A nanobody against a SiaC family regulatory phosphoprotein domain

Our starting design was a nanobody of 115 residues, modelled against a SiaC family regulatory phosphoprotein domain-containing protein from Desulfosporosinus. It sat across a patch of helix, loop and strand, using its framework as well as its CDR loops.

The target sequence: MERLFIKESKSTPLVDFDSDKGLLVLKGQSYPEDPFAFFKPIIEWVKEYLASNPKTVSLEFTLTYINTSSSKCIMMLLDILEESFDKGLTIDLKWFCNEENEYEQECAQEFQEDYTFPFEIVLV

The starting nanobody: EVQLVESGGGLVQTGDSLRLSCAASGSIIGVNAMAWFRQAPGKQRELVARVKKDGSTYYADFAKVRFTISRDTAKQTVYLQMSSLRPEDTAVYYCAVLTNTEAYWGQGTQVTVSS

Co-folded model of the target and the binder:
């Protein structure tokens, strides 16, 4: 399917979802004025991609700040991934955090607590 | 490193019960859940049931009524009690320990249900 690419802005992350590589990248900050409008095409893309039954999917998140409403949208995305993991998909998520920034680490840990698929916090 | 040892599989008849067990060797850090998956010939591996570290459980639709997952936290052991077995339950059953960084898988135990 077509690559989903959304350029990074001050308030929204880079989105680079590449079905040919099986690599889904989010990088930057997320506090858009309308988080559901921003994340809706992202979530719909992932649903379509997973419906094609890929064998493996890797995700790389580098999210330096995310507001509460963006967090809810990210949880919706990760819930979809957990369901696919339960159906046999091989998934790994690497969430990159600045090693000097405990807030980023704690944020990632809160997401990690909710999911059972391989979800690694990588300090950089 | 960590090794998962499954037991309890075998050949049984329709309507029988089986209890699978799986024990982890060594200490595992960051265990989020222990689970059972199964894979029938020609099909994808699928979740049967999981139990999270907080004790909450989740079952696939086919397992909700007939199967029960439980764990012994002190022994790092997970169990699957299977009742009213049917031929469609025939599969290799895999134990899984799900951590923050990776999923550990056993080699599987065969369950065969004859009519």
């Amino acid at each position: 399917m077509e690559r989903l690419f959304i350029k990074e802005s001050k308030s929204t992350p880079l989105v680079d979802f590449d079905s040919d590589k099986g690599l889904l990248v989010l990088k930057g900050q997320s506090y858009p004025e309308d988080p559901f409008a921003f994340f809706k095409p992202i979530i719909e893309w992932v649903k379509e991609y997973l419906a094609s039954n890929p064998k493996t999917v890797s995700l790389e998140f580098t999210l330096t700040y995310i507001n509460t409403s963006s967090s809810k949208c990210i949880m919706m995305l990760l819930d979809i991934l957990e369901e696919s993991f339960d159906k046999g998909l091989t998934i790994d998520l690497k969430w990159f955090c600045n090693e000097e920034n405990e807030y980023e680490q704690e944020c990632a840990q809160e997401f990690q607590e909710d999911y059972t698929f391989p979800f690694e916090i990588v300090l950089v | 490193e960590v090794q998962l040892v499954e037991s309890g599989g075998g050949l049984v008849q329709t309507g029988d019960s089986l209890r699978l067990s799986c024990a982890a060797s060594g200490s595992i850090i960051g265990v989020n859940a222990m689970a059972w998956f199964r894979q029938a010939p020609g099909k994808q591996r699928e979740l049967v049931a999981r139990v999270k570290k907080d004790g909450s459980t989740y079952y696939a639709d086919f397992a909700k009524v007939r199967f029960t997952i439980s764990r012994d936290t002190a022994k790092q052991t997970v169990y699957l009690q299977m009742s009213s077995l049917r031929p469609e339950d025939t599969a290799v059953y895999y134990c899984a320990v799900l951590t923050n960084t990776e999923a550990y898988w056993g080699q599987g135990t065969q369950v065969t249900v004859s009519s």

All structures and binding outcomes here were computed, not measured. Residues are numbered sequentially along each chain, rather than by an antibody scheme.

In the binder's framework, F37 and L47 lay against target D86, while R45 and L47 made backbone hydrogen bonds to target G88 and D86, respectively. Binder R50 formed salt bridges with target E82 and D86, and binder A33 and K52 met target T116. In CDR3, L98 rested on target F85 and T101 on target E120, while N100 touched target Q112 and paired its backbone with target F119 and E120.

The first variant carried L98→Y, replacing the CDR3 leucine that rested on target F85. Following this substitution, the target was predicted to be bound far worse than by the starting design. No reliable arrangement of the complex emerged, so we can only infer that a rigid ring with a hydroxyl was too much for the space.

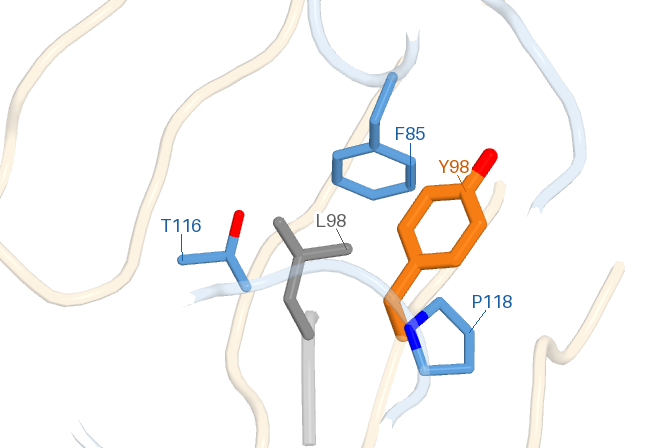
Binder L98→Y with target F85, T116 and P118, showing the old side chain in gray, the new one in orange and target residues in blue. In every panel, a dashed line is a polar contact in that particular model; the discussion ignores those that don't recur across predictions.

In CDR1, N32→V replaced an asparagine that only grazed target Y115. The predicted outcome was a more stable complex. Valine settled against target T116, probably because a small nonpolar side chain suited the threonine's methyl group. This variant became the working design, the best so far and the basis for comparison.

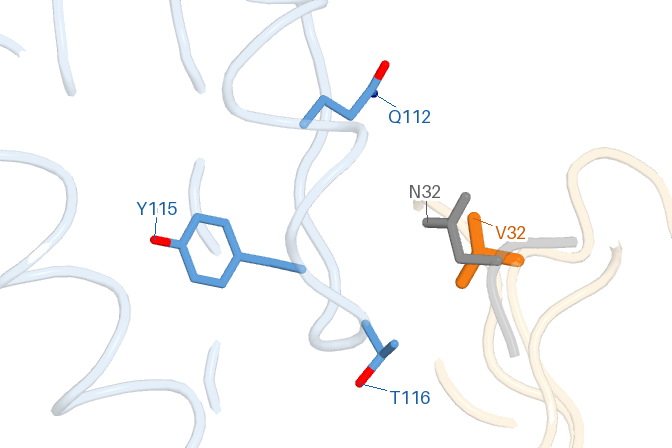
Binder N32→V with target Q112, Y115 and T116.

Back in CDR3, T99→I changed a threonine at the fringe of target F117 and P118. With isoleucine there, affinity was expected to fall sharply. The binder could not be placed with confidence. Those hydrophobic neighbours might seem to welcome isoleucine, but the threonine's smaller size or its hydroxyl may have mattered to the loop's shape.

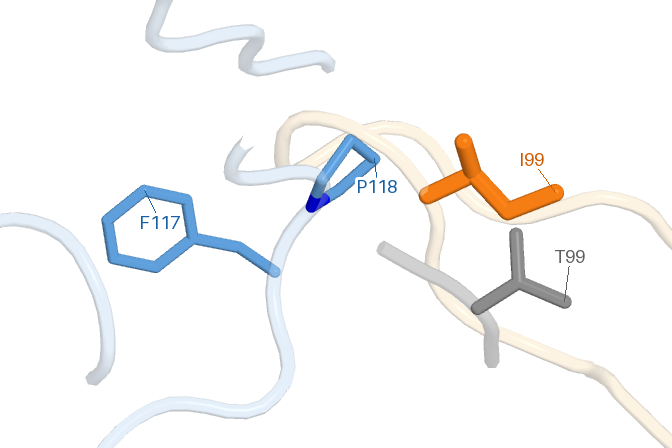
Binder T99→I laid onto the earlier design's pose, with target F117 and P118.

R50→N replaced the CDR2 arginine that bridged to target E82 and D86 and leaned on target T116. After this change, predicted binding was far weaker than with the working design. The model found no dependable pose. Asparagine, short and neutral, presumably lacked both the reach and the charge to engage that acidic helix.

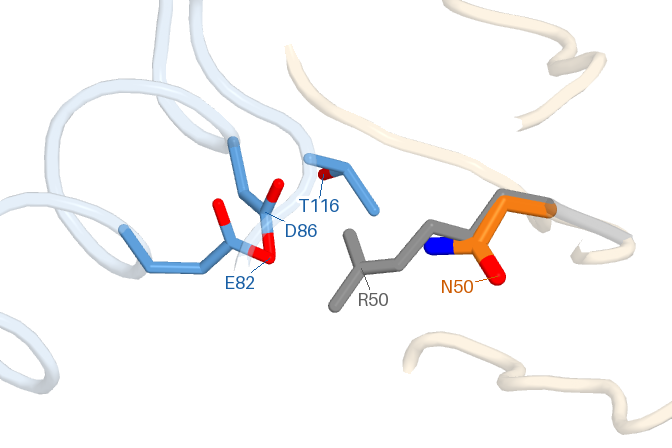
Binder R50→N laid onto the earlier design's pose, with target E82, D86 and T116.

R50→Y exchanged the same salt-bridging arginine for an aromatic residue. The computed result was a greatly destabilized complex. Its geometry was again uncertain. Tyrosine offered bulk and a hydrogen-bonding group, which suggested that these could not stand in for a flexible, positively charged side chain.

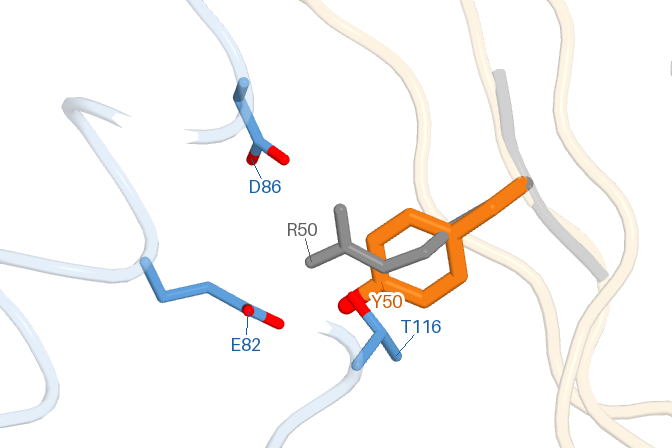
Binder R50→Y laid onto the earlier design's pose, with target E82, D86 and T116.

L98→W put tryptophan where the binder's leucine met target F85. In this case, predicted affinity dropped steeply. There was no trustworthy pose to inspect, but taken with tyrosine, the result pointed to a site that could not accommodate a large ring, even a hydrophobic one.

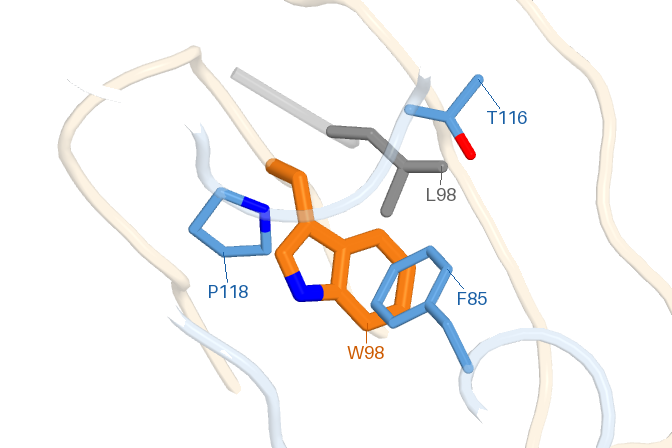
Binder L98→W with target F85, T116 and P118.

T101→S removed a methyl group from the CDR3 threonine lying against target E120. Following this trim, the target was predicted to be bound about as well as before. Serine only brushed target P118 and E120, so the threonine's packing apparently contributed little. The working design kept T101.

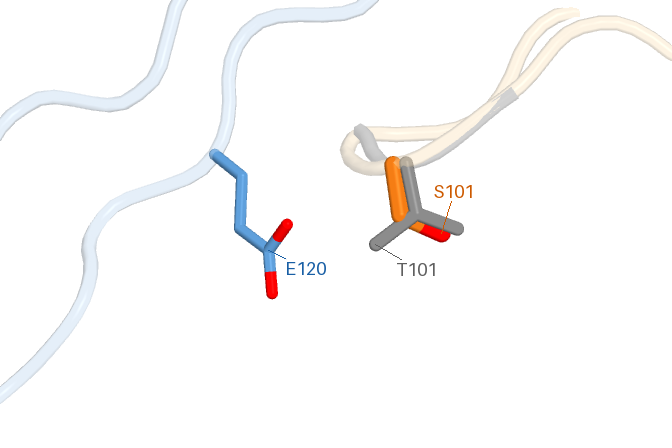
Binder T101→S with target E120.

R50→E reversed the charge of the binder residue paired with target E82 and D86. The modelled effect was a severe destabilization of the complex. No convincing placement emerged. Glutamate would probably both forfeit the salt bridges and repel the target's acids, consistent with a need for positive charge here.

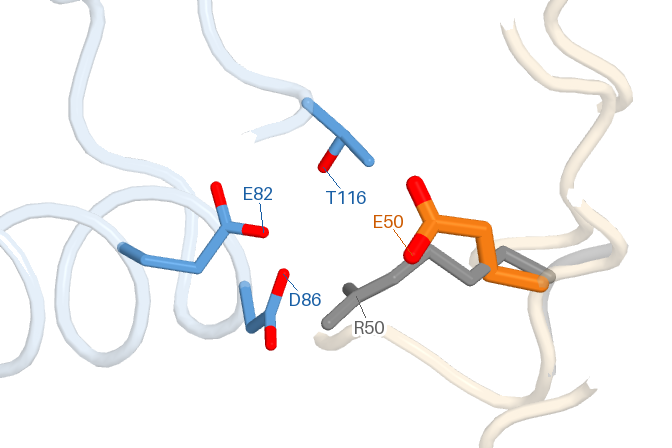
Binder R50→E laid onto the earlier design's pose, with target E82, D86 and T116.

Further along CDR2, Y58→E replaced a tyrosine in marginal contact with target D86. With glutamate in place, affinity was predicted to increase. The new side chain sat near target E82, a like charge, so the contacts did not explain the gain. E58 joined V32 in the working design.

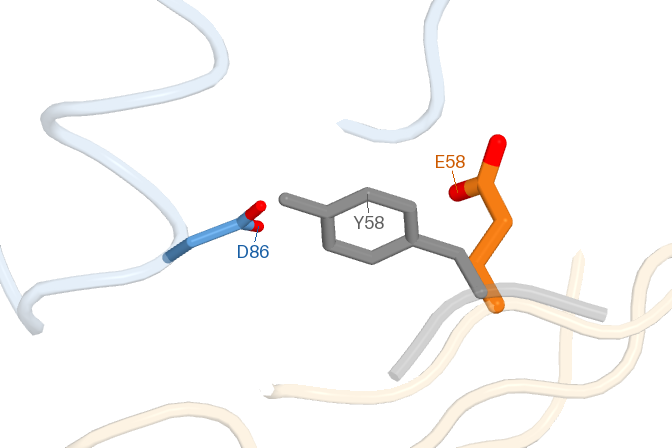
Binder Y58→E with target D86.

E58→K then swapped that binder glutamate near target E82 for lysine. After the swap, the target was expected to be held about as well as by the working design. Lysine formed a salt bridge with target D86, but the cost of taking charged groups out of water may have offset it. E58 stayed.

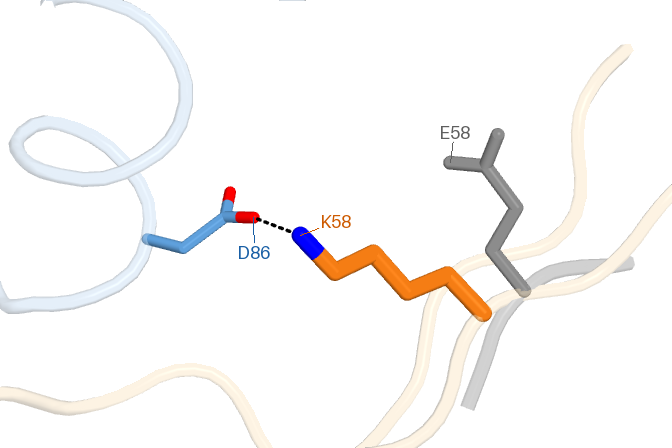
Binder E58→K with target D86.

T101→H placed histidine where the binder's threonine touched target E120. The computed stability of the complex was essentially unchanged. Histidine made a hydrogen bond to that glutamate, perhaps merely replacing one that water could supply. Threonine was retained.

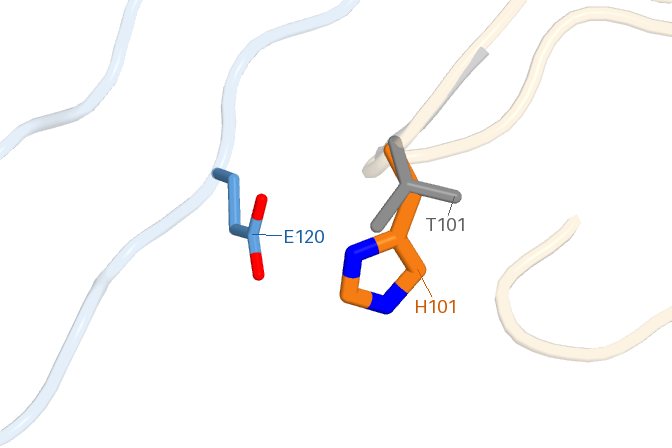
Binder T101→H with target E120.

A103→V enlarged a CDR3 alanine that scarcely reached target P118. With this substitution, predicted affinity rose. Valine packed against both F85 and P118 of the target, and its extra methyl groups likely filled space between these nonpolar helix and loop residues. V103 was carried forward alongside V32 and E58.

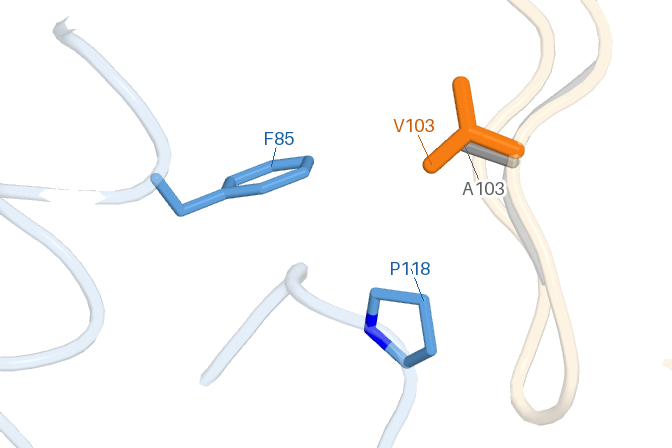
Binder A103→V with target F85 and P118.

T101→R brought a positive charge to the binder position resting on target E120. Following it, predicted binding was about level with the working design. Arginine kept the packing and added a salt bridge to that glutamate. As with serine and histidine, the side chain seemed to matter little, and T101 remained.

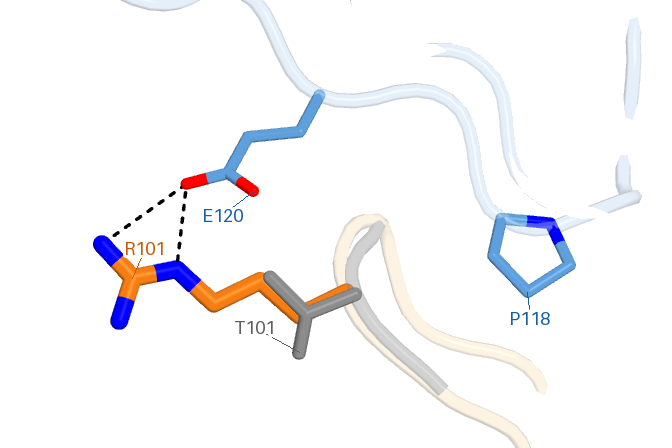
Binder T101→R with target P118 and E120.

L98→Y came up again, now with binder V32, E58 and V103 present and the leucine still against target F85. The predicted outcome was a much less stable complex. Once more the pose was unresolved, so the intervening substitutions had apparently made no room for a ring.

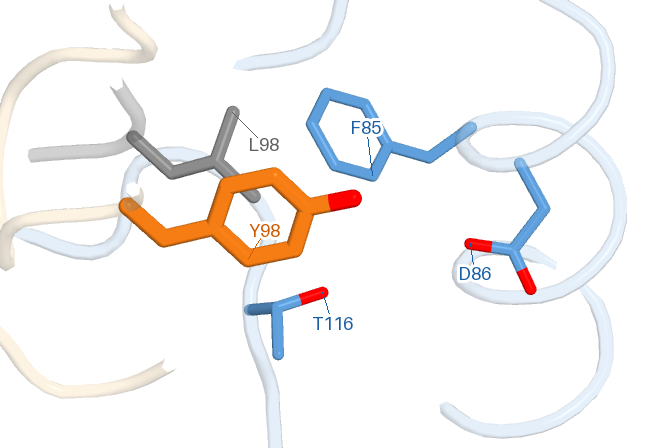
Binder L98→Y with target F85, D86 and T116.

N100→G removed the side chain of a CDR3 residue whose backbone was hydrogen-bonded to that of target F119. With glycine there, affinity was expected to decrease greatly. The backbone bond survived, but elsewhere binder R50 lost a hydrogen bond to target T116. Glycine may have loosened the loop and shifted how the binder sat.

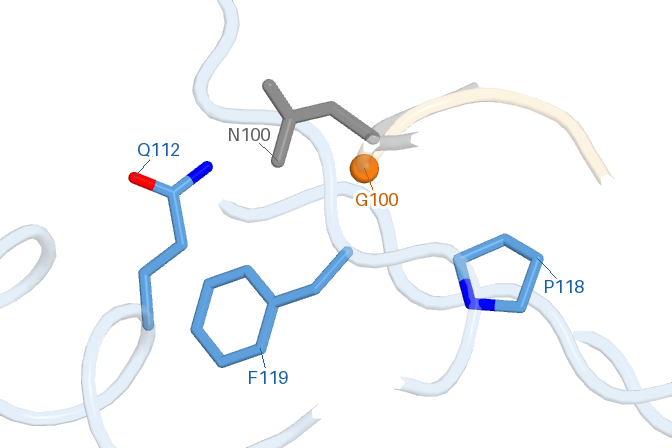
Binder N100→G with target Q112, P118 and F119.

N100→Q lengthened the same binder asparagine, paired through its backbone with target F119, by a methylene group. After this substitution, the target was predicted to be bound about equally well. Glutamine touched target Q112 and made backbone hydrogen bonds with target F119 and E120. Either amide residue probably restrained the loop in a way glycine could not, and N100 was kept.

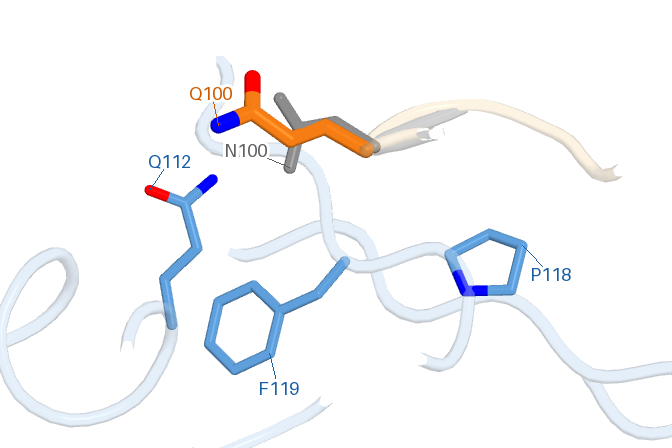
Binder N100→Q with target Q112, P118 and F119.

The best design overall was therefore N32→V/Y58→E/A103→V. Its interface was modelled with confidence, and its predicted binding was far better than that of the starting nanobody.

The final sequence: EVQLVESGGGLVQTGDSLRLSCAASGSIIGVVAMAWFRQAPGKQRELVARVKKDGSTEYADFAKVRFTISRDTAKQTVYLQMSSLRPEDTAVYYCAVLTNTEVYWGQGTQVTVSS

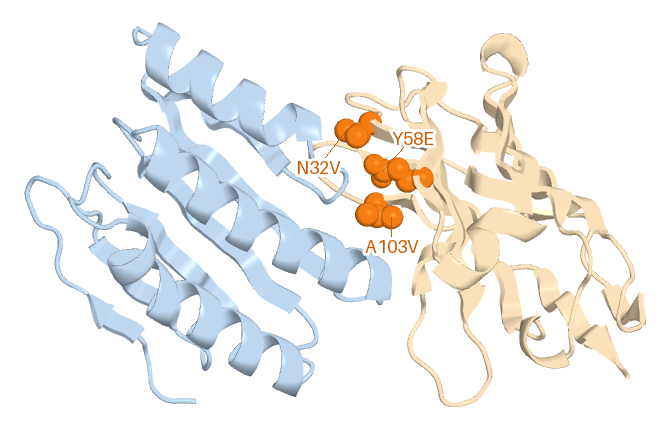
The whole final complex, with the target in pale blue, the binder in pale orange and the side chains changed by N32→V/Y58→E/A103→V as orange spheres.

So what did this target want from a binder? The predictions favored arginine at binder position 50, reaching target E82, D86 and T116, and leucine at binder 98, against target F85. Around these, they favored compact nonpolar side chains where contact had been marginal: binder V32 on target T116, and binder V103 on target F85 and P118. In CDR3, they preferred threonine to isoleucine at 99, and asparagine or glutamine at 100, where the backbone met the target's strand. The framework contacts of F37, R45 and L47 around target F85, D86 and G88 were present in the final model, though those positions were never varied.

Binder position 101 accepted every side chain tried, and at binder 58 glutamate beat tyrosine while lysine did about as well as glutamate. A new salt bridge brought no predicted gain at either. What the predictions advised against in the binder was a large aromatic ring at 98, isoleucine at 99, glycine at 100, and giving up the arginine at 50.